The target was an ABM domain-containing protein from a Marinimicrobia bacterium: MALANTPKPPYYAVIFTSQHTGKEKEEYGRTSAKMVDLANKQPGFLGVDSVRDESGKGITSVYWKDKESIDAWRNHPKHKKVKKRGRAIWYENYFLRIAKVEKDYGKI

The starting design was an 84-residue minibinder: GDDDEDEDFEDLTDEEWERKGRRLIRRLEKGESLEEMMEIFMGMSPYQQAIAAEAMIDDYLAGKIKSKKAKQFLRVALFIIMLQ

Folding the sequences together gives this model.
Amino acid sequence: MALANTPKPPYYAVIFTSQHTGKEKEEYGRTSAKMVDLANKQPGFLGVDSVRDESGKGITSVYWKDKESIDAWRNHPKHKKVKKRGRAIWYENYFLRIAKVEKDYGKI
Amino acid sequence: GDDDEDEDFEDLTDEEWERKGRRLIRRLEKGESLEEMMEIFMGMSPYQQAIAAEAMIDDYLAGKIKSKKAKQFLRVALFIIMLQ
Repeated sequence: MALANTPKPPYYAVIFTSQHTGKEKEEYGRTSAKMVDLANKQPGFLGVDSVRDESGKGITSVYWKDKESIDAWRNHPKHKKVKKRGRAIWYENYFLRIAKVEKDYGKI
Repeated sequence: GDDDEDEDFEDLTDEEWERKGRRLIRRLEKGESLEEMMEIFMGMSPYQQAIAAEAMIDDYLAGKIKSKKAKQFLRVALFIIMLQ
């Protein structure tokens, strides 16, 4: 799985920290990030980085072009419902942080 | 662009999208590729994805999904939805 290669800032990051319940274990999590990166056609998606350890603790950063891209998907009533149900099955704990990335640097 | 109602919501009922979601699970259990089924799922609108995924969750909770590949598909589909 390649590291995300985002365009120059600014852009937004949704940081999802979670504890998976153990159902459908962590190898599914690594596959999940790959599938999101390859198949995501949603407007404004820029990439994803994701790791999960054998205990089921995971961190996923999803990168979006702008805040409207994030808000449009989050506020759909049917998406809220299905997300709530999925969280109840697969996640014991979770936390989301939405941050603006104003600067980046590194080696990819 | 007519005076009629936009065709992107025309015709297909929630029941039809539920059936389409369940069909993806059946195709996976017959050995079809996870990537192909995910591409089909990702081609659905956000509304359609939510309807299909809820039907698949119902079947998962009822114990009707048997293969590891199909369970993996559902988890990935939900993971995609949750990141949005």

The binder engaged mainly through helices 3 and 4. Helix 3 ran along the target's basic Lys78, Lys81 and Arg85, while helix 4 lay against target Trp90 and reached the strand residues Phe16, Thr60 and Val62. All structures and outcomes here were computed, and none came from an assay. Each round made substitutions in the template, meaning the best binder up to that point.

In round 1, with Met42 to Arg and Pro46 to Tyr, the binder was predicted to grip the target about as well as before. Arg42 kept the contact with target Ala39 and added a hydrogen bond to the backbone of Leu38. Tyr46 stayed on target Trp73 and reached Gln42, but lost proline's backbone hydrogen bond to His79. Gains and losses may have cancelled, and the template stayed.

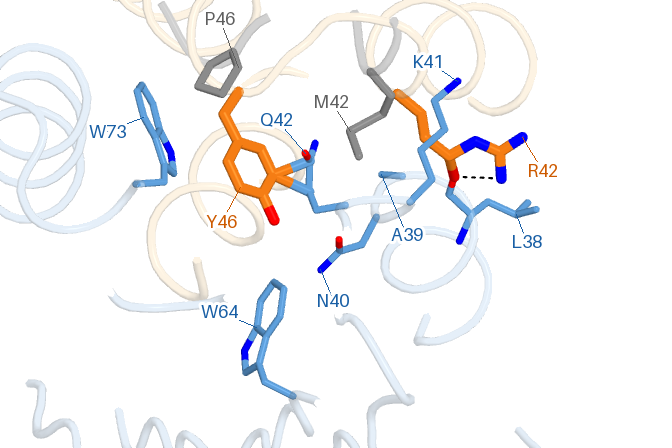
Met42 to Arg and Pro46 to Tyr near target Leu38, Ala39 and Trp73, with old side chains gray, new ones orange and target residues blue. Only one of the repeated predictions is pictured each time, with dashes for its possible hydrogen bonds; the description keeps to bonds found in a majority of the models.

In round 2, with Tyr47 to Gly and Leu78 to Arg, the modelled complex seemed far more loosely bound. Tyr47 had rested on target His76 and Lys78, and Leu78 on Gly86 and Trp90. The variant could not be placed reliably. Glycine may have destabilized helix 3, or arginine may have buried a charge.

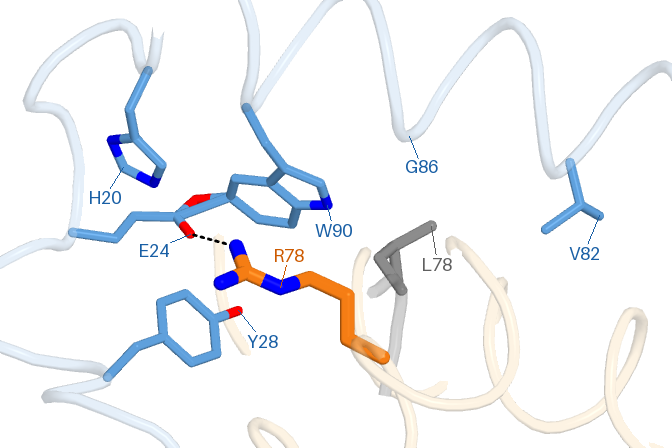
Leu78 to Arg near target Val82, Gly86 and Trp90.

When round 3 tried Tyr60 to Pro and Lys68 to Ile, predicted recognition of the target deteriorated sharply. Tyr60 had hydrogen-bonded to target Glu24 and touched Trp90, whereas Lys68 had no consistent partner. No dependable binding mode emerged. A proline within helix 3 was the likelier culprit, though it was not tested alone.

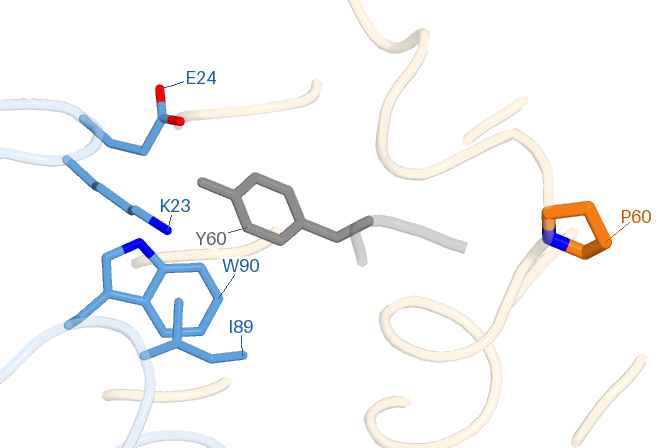
Tyr60 to Pro, overlaid on the template's pose, near target Glu24 and Trp90.

In round 4, Ala50 to Arg and Ile51 to Thr rendered the binder far less sticky toward the target in the prediction. Ala50 had nestled among target Lys78, His79 and Val82, and Ile51 also touched Lys78. The new arrangement was uncertain, but a long cation plausibly suited this snug, basic spot poorly.

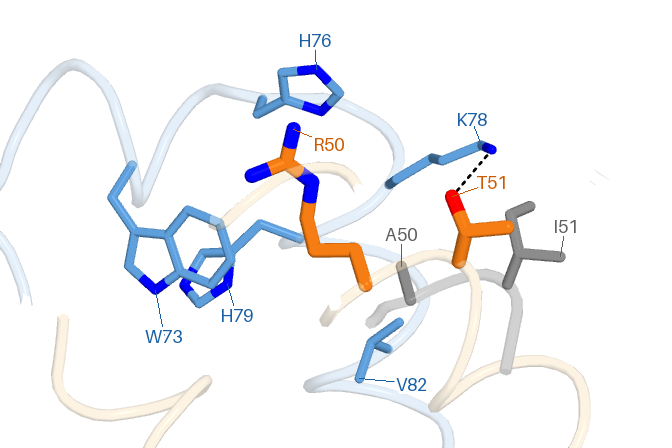
Ala50 to Arg and Ile51 to Thr near target Lys78, His79 and Val82.

Introducing Leu34 to Ala and Arg75 to Leu in round 5 kept predicted affinity about level. Leu34 had only grazed target Met35. Leu75 still touched target Tyr28 and Trp90 but gave up arginine's hydrogen bonds to His20 and Ser32. Removing a positive charge near target Arg52 may have compensated. Neither substitution was kept.

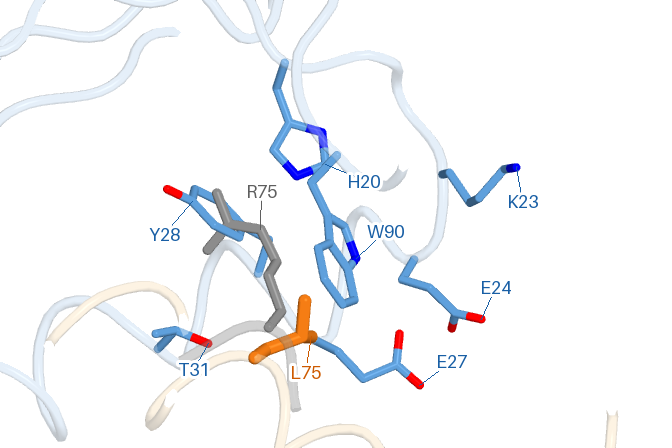
Arg75 to Leu near target His20, Tyr28 and Trp90.

In round 6, with Leu83 to Ala, the binder was predicted to grip the target worse. Leucine had reached target Phe16, Thr60 and Val62. The variant's placement was unreliable, but alanine was presumably too short to cover that patch of sheet.

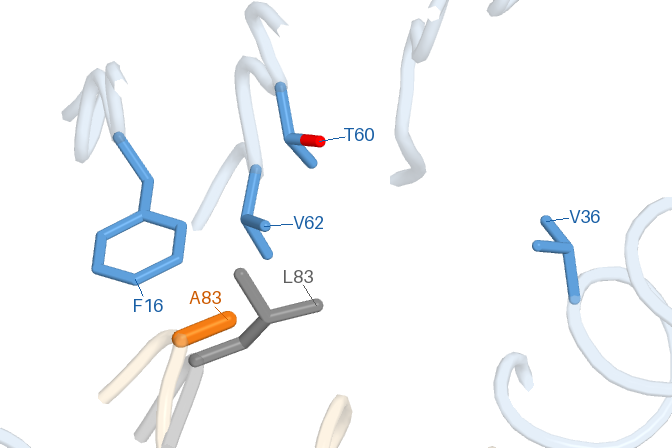
Leu83 to Ala near target Phe16, Thr60 and Val62.

In round 7, with Val76 to Glu and Leu83 to Trp, the modelled complex seemed more tightly bound. Val76 had sat against target Ser32 and Met35, while Glu76 merely brushed Arg30 and Met35. Trp83 kept target Val62 and spread onto Thr31, Ala39, Phe45 and Val48. Alongside the alanine result, this suggested that the pocket rewarded hydrophobic bulk, although the pair shared the credit. This became the template.

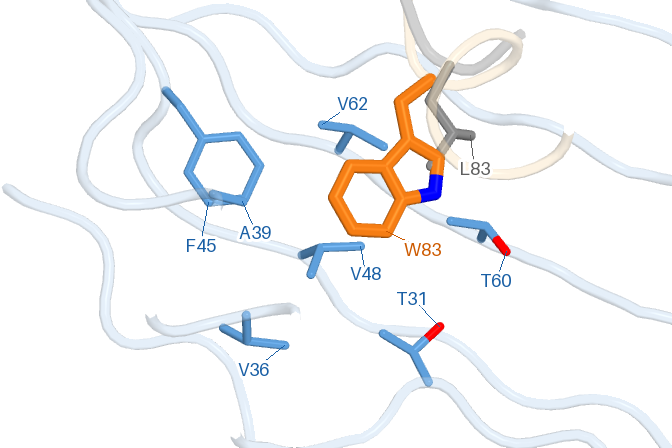
Leu83 to Trp near target Phe45, Val48 and Val62.

When round 8 tried Tyr47 to Glu and Phe79 to Glu, predicted recognition improved. Glu47 formed a salt bridge with target Lys78, which tyrosine had simply leaned on. Glu79 traded phenylalanine's contacts with target Phe16 and Thr60 for hydrogen bonds to His20 and Tyr91 and a salt bridge with Arg52. Each acid found a basic partner, so either could have helped. Both entered the template.

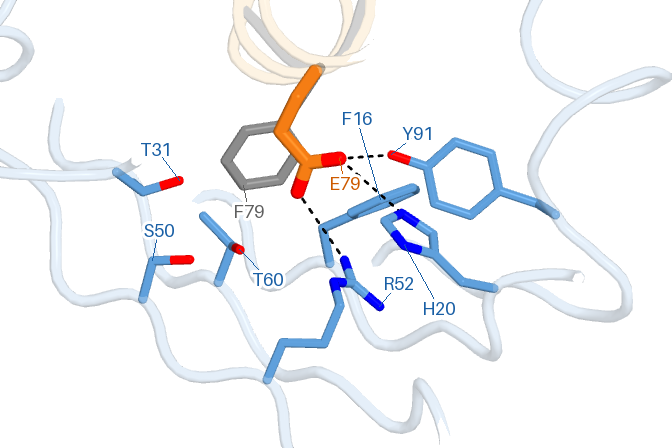
Phe79 to Glu near target His20, Arg52 and Tyr91.

In round 9, Ala53 to Arg made the modelled binder far less sticky. Alanine had scarcely reached target Val82, whereas arginine pressed against it and hydrogen-bonded to His79. However, binder Met42, Glu47 and Ala50 lost their respective contacts with target Ala39, Trp73 and Val82. Extra bulk or positive charge against this basic helix probably outweighed the new bond.

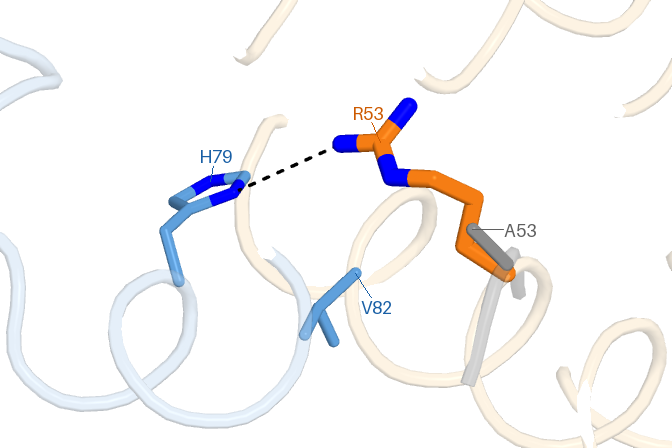
Ala53 to Arg near target His79 and Val82.

Introducing Glu76 to Gln in round 10 left computed affinity about the same. Glutamate had touched target Arg30 while lying near the like-charged Glu26, and glutamine only skimmed Glu26 and Met35. The charge here apparently mattered little, and the template kept Glu76.

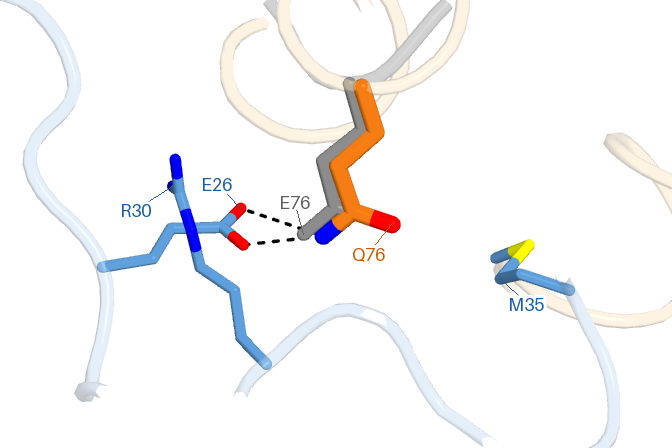
Glu76 to Gln near target Glu26, Arg30 and Met35.

In round 11, with Glu39 to Tyr and Glu54 to Arg, the binder's predicted grip weakened. Position 39 shifted from target Leu38 to Ala39. Glu54 had formed salt bridges with target Lys81 and Arg85, whereas Arg54 made only glancing contact with Val82 and Arg85. The charge reversal seemed the likelier cause, though it was not isolated.

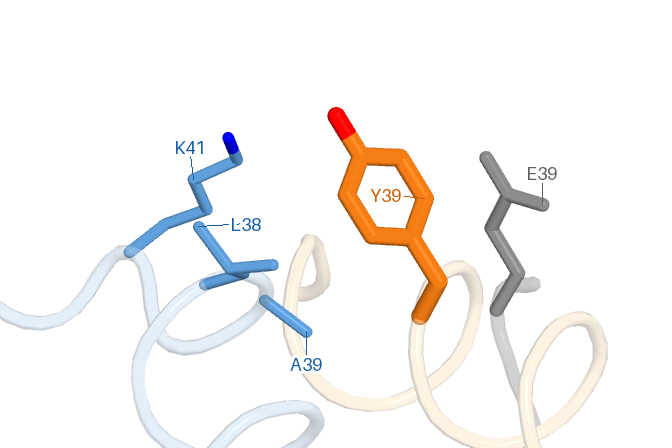
Glu39 to Tyr near target Leu38, Ala39 and Lys41.

In round 12, with Pro46 to Phe and Leu61 to Ser, the modelled complex seemed about as tightly bound. Phe46 kept target Trp73 and added Gln42 and Trp64, while Ser61 largely gave up leucine's contact with target Ile89. Packing gained at one end of helix 3 may have offset packing lost at the other. The template was unchanged.

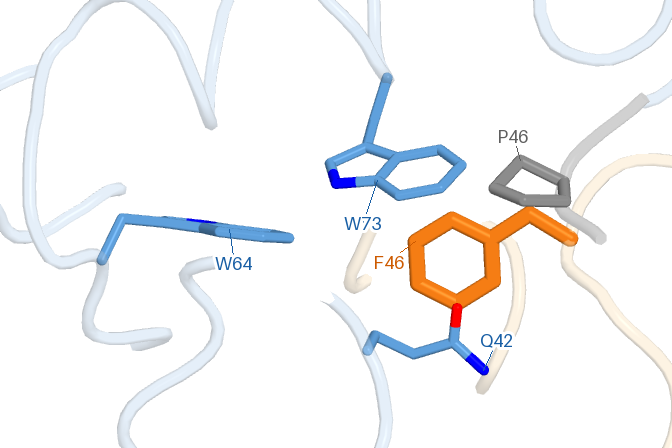
Pro46 to Phe near target Gln42, Trp64 and Trp73.

When round 13 tried Leu78 to Trp, computed recognition of the target improved. Tryptophan retained leucine's contacts with target Val82, Gly86 and Trp90, extended to Lys83, Arg87 and Tyr91, and hydrogen-bonded to the backbone of Val82. Lacking a side chain, target Gly86 probably left room for the broad ring. This single substitution was carried forward.

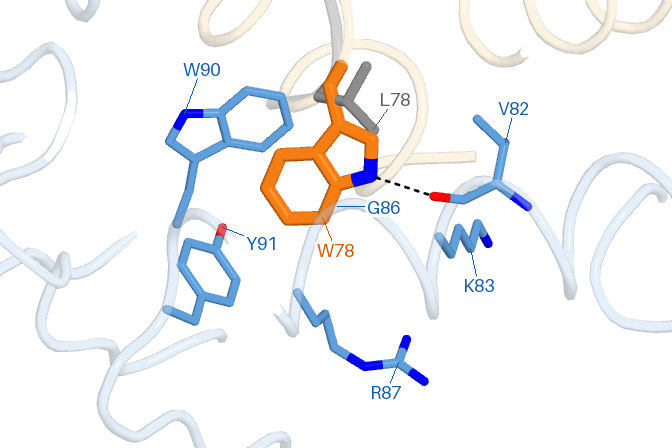
Leu78 to Trp near target Val82, Gly86, Trp90 and Tyr91.

In round 14, Leu24 to Met rendered the binder stickier in the prediction. Neither residue at this helix 1 position contacted the target consistently, so local contacts did not explain the result. Elsewhere, binder Lys69 gained contact with target Tyr28, and binder Glu79 a salt bridge with target Arg30, perhaps through subtle repacking of the binder. Met24 joined the template.

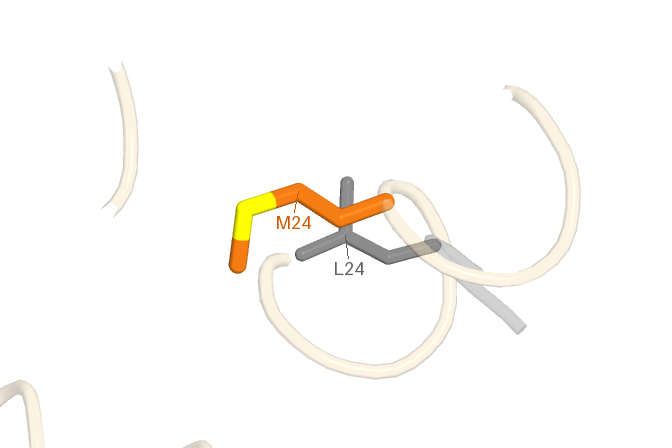
Leu24 to Met, with no target residue close enough to be drawn.

Introducing Ile51 to Asp and Leu61 to Glu in round 15 lowered predicted affinity. Both kept their old target neighbours, Lys78 and Ile89, and they formed salt bridges with Lys78 and Arg85 respectively. Yet the contacts gained in the previous round disappeared. Salt bridges near solvent often contribute little, and these may not have repaid the loss of hydrophobic side chains.

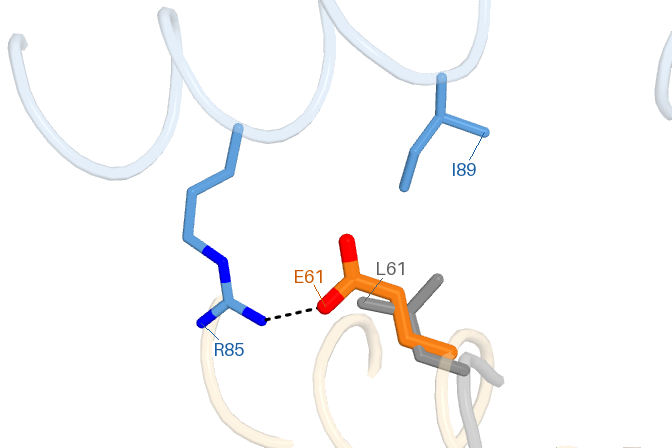
Leu61 to Glu near target Arg85 and Ile89.

In round 16, with Ala50 to Leu and Asp59 to Leu, the binder was predicted to grip far worse. Leu50 added target Trp73 and Val82 to alanine's Lys78 and His79, but binder Pro46 and Arg75 lost their hydrogen bonds to target His79 and Glu24. Position 59 had no steady partner either way. Crowding at position 50 would fit round 4 too, although both rounds included a second substitution.

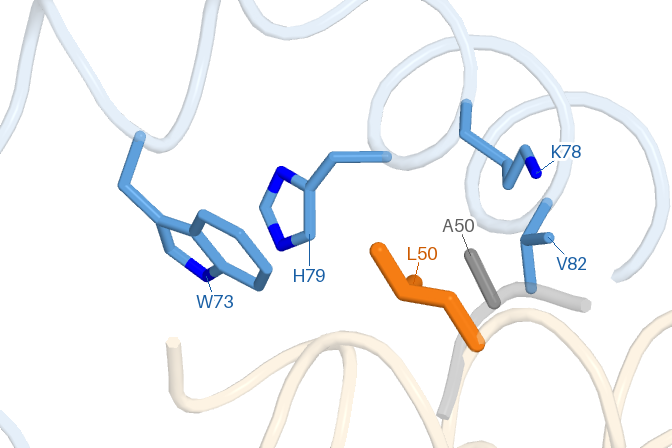
Ala50 to Leu near target Trp73, Lys78, His79 and Val82.

The best design overall was the template from round 14: GDDDEDEDFEDLTDEEWERKGRRMIRRLEKGESLEEMMEIFMGMSPEQQAIAAEAMIDDYLAGKIKSKKAKQFLREAWEIIMWQ

It carried Leu24 to Met, Tyr47 to Glu, Val76 to Glu, Leu78 to Trp, Phe79 to Glu and Leu83 to Trp. It was predicted to bind far better than the start, with a confidently modelled interface.

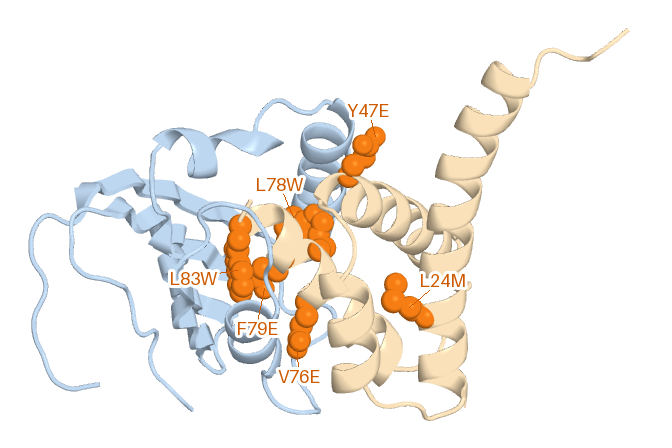
The whole final complex, with the target pale blue, the binder pale orange and side chains that differ from the start as orange spheres.

For this target, the predictions favored large aromatics on binder helix 4: Trp78 over target Gly86 and Trp90, and Trp83 against target Val48 and Val62. They also favored acids facing particular basic residues, with binder Glu47 at target Lys78, Glu54 at Lys81 and Arg85, and Glu79 at Arg30 and Arg52. The preferred binder kept small alanines at 50 and 53 and hydrophobic residues at 51 and 61, with methionine at 24 away from the interface. The predictions argued against shrinking position 83 or putting arginine at 53. Less directly, since these came from paired substitutions, they also disfavored bulk at 50, arginine at 54 or 78, and the helix-disrupting glycine at 47 or proline at 60.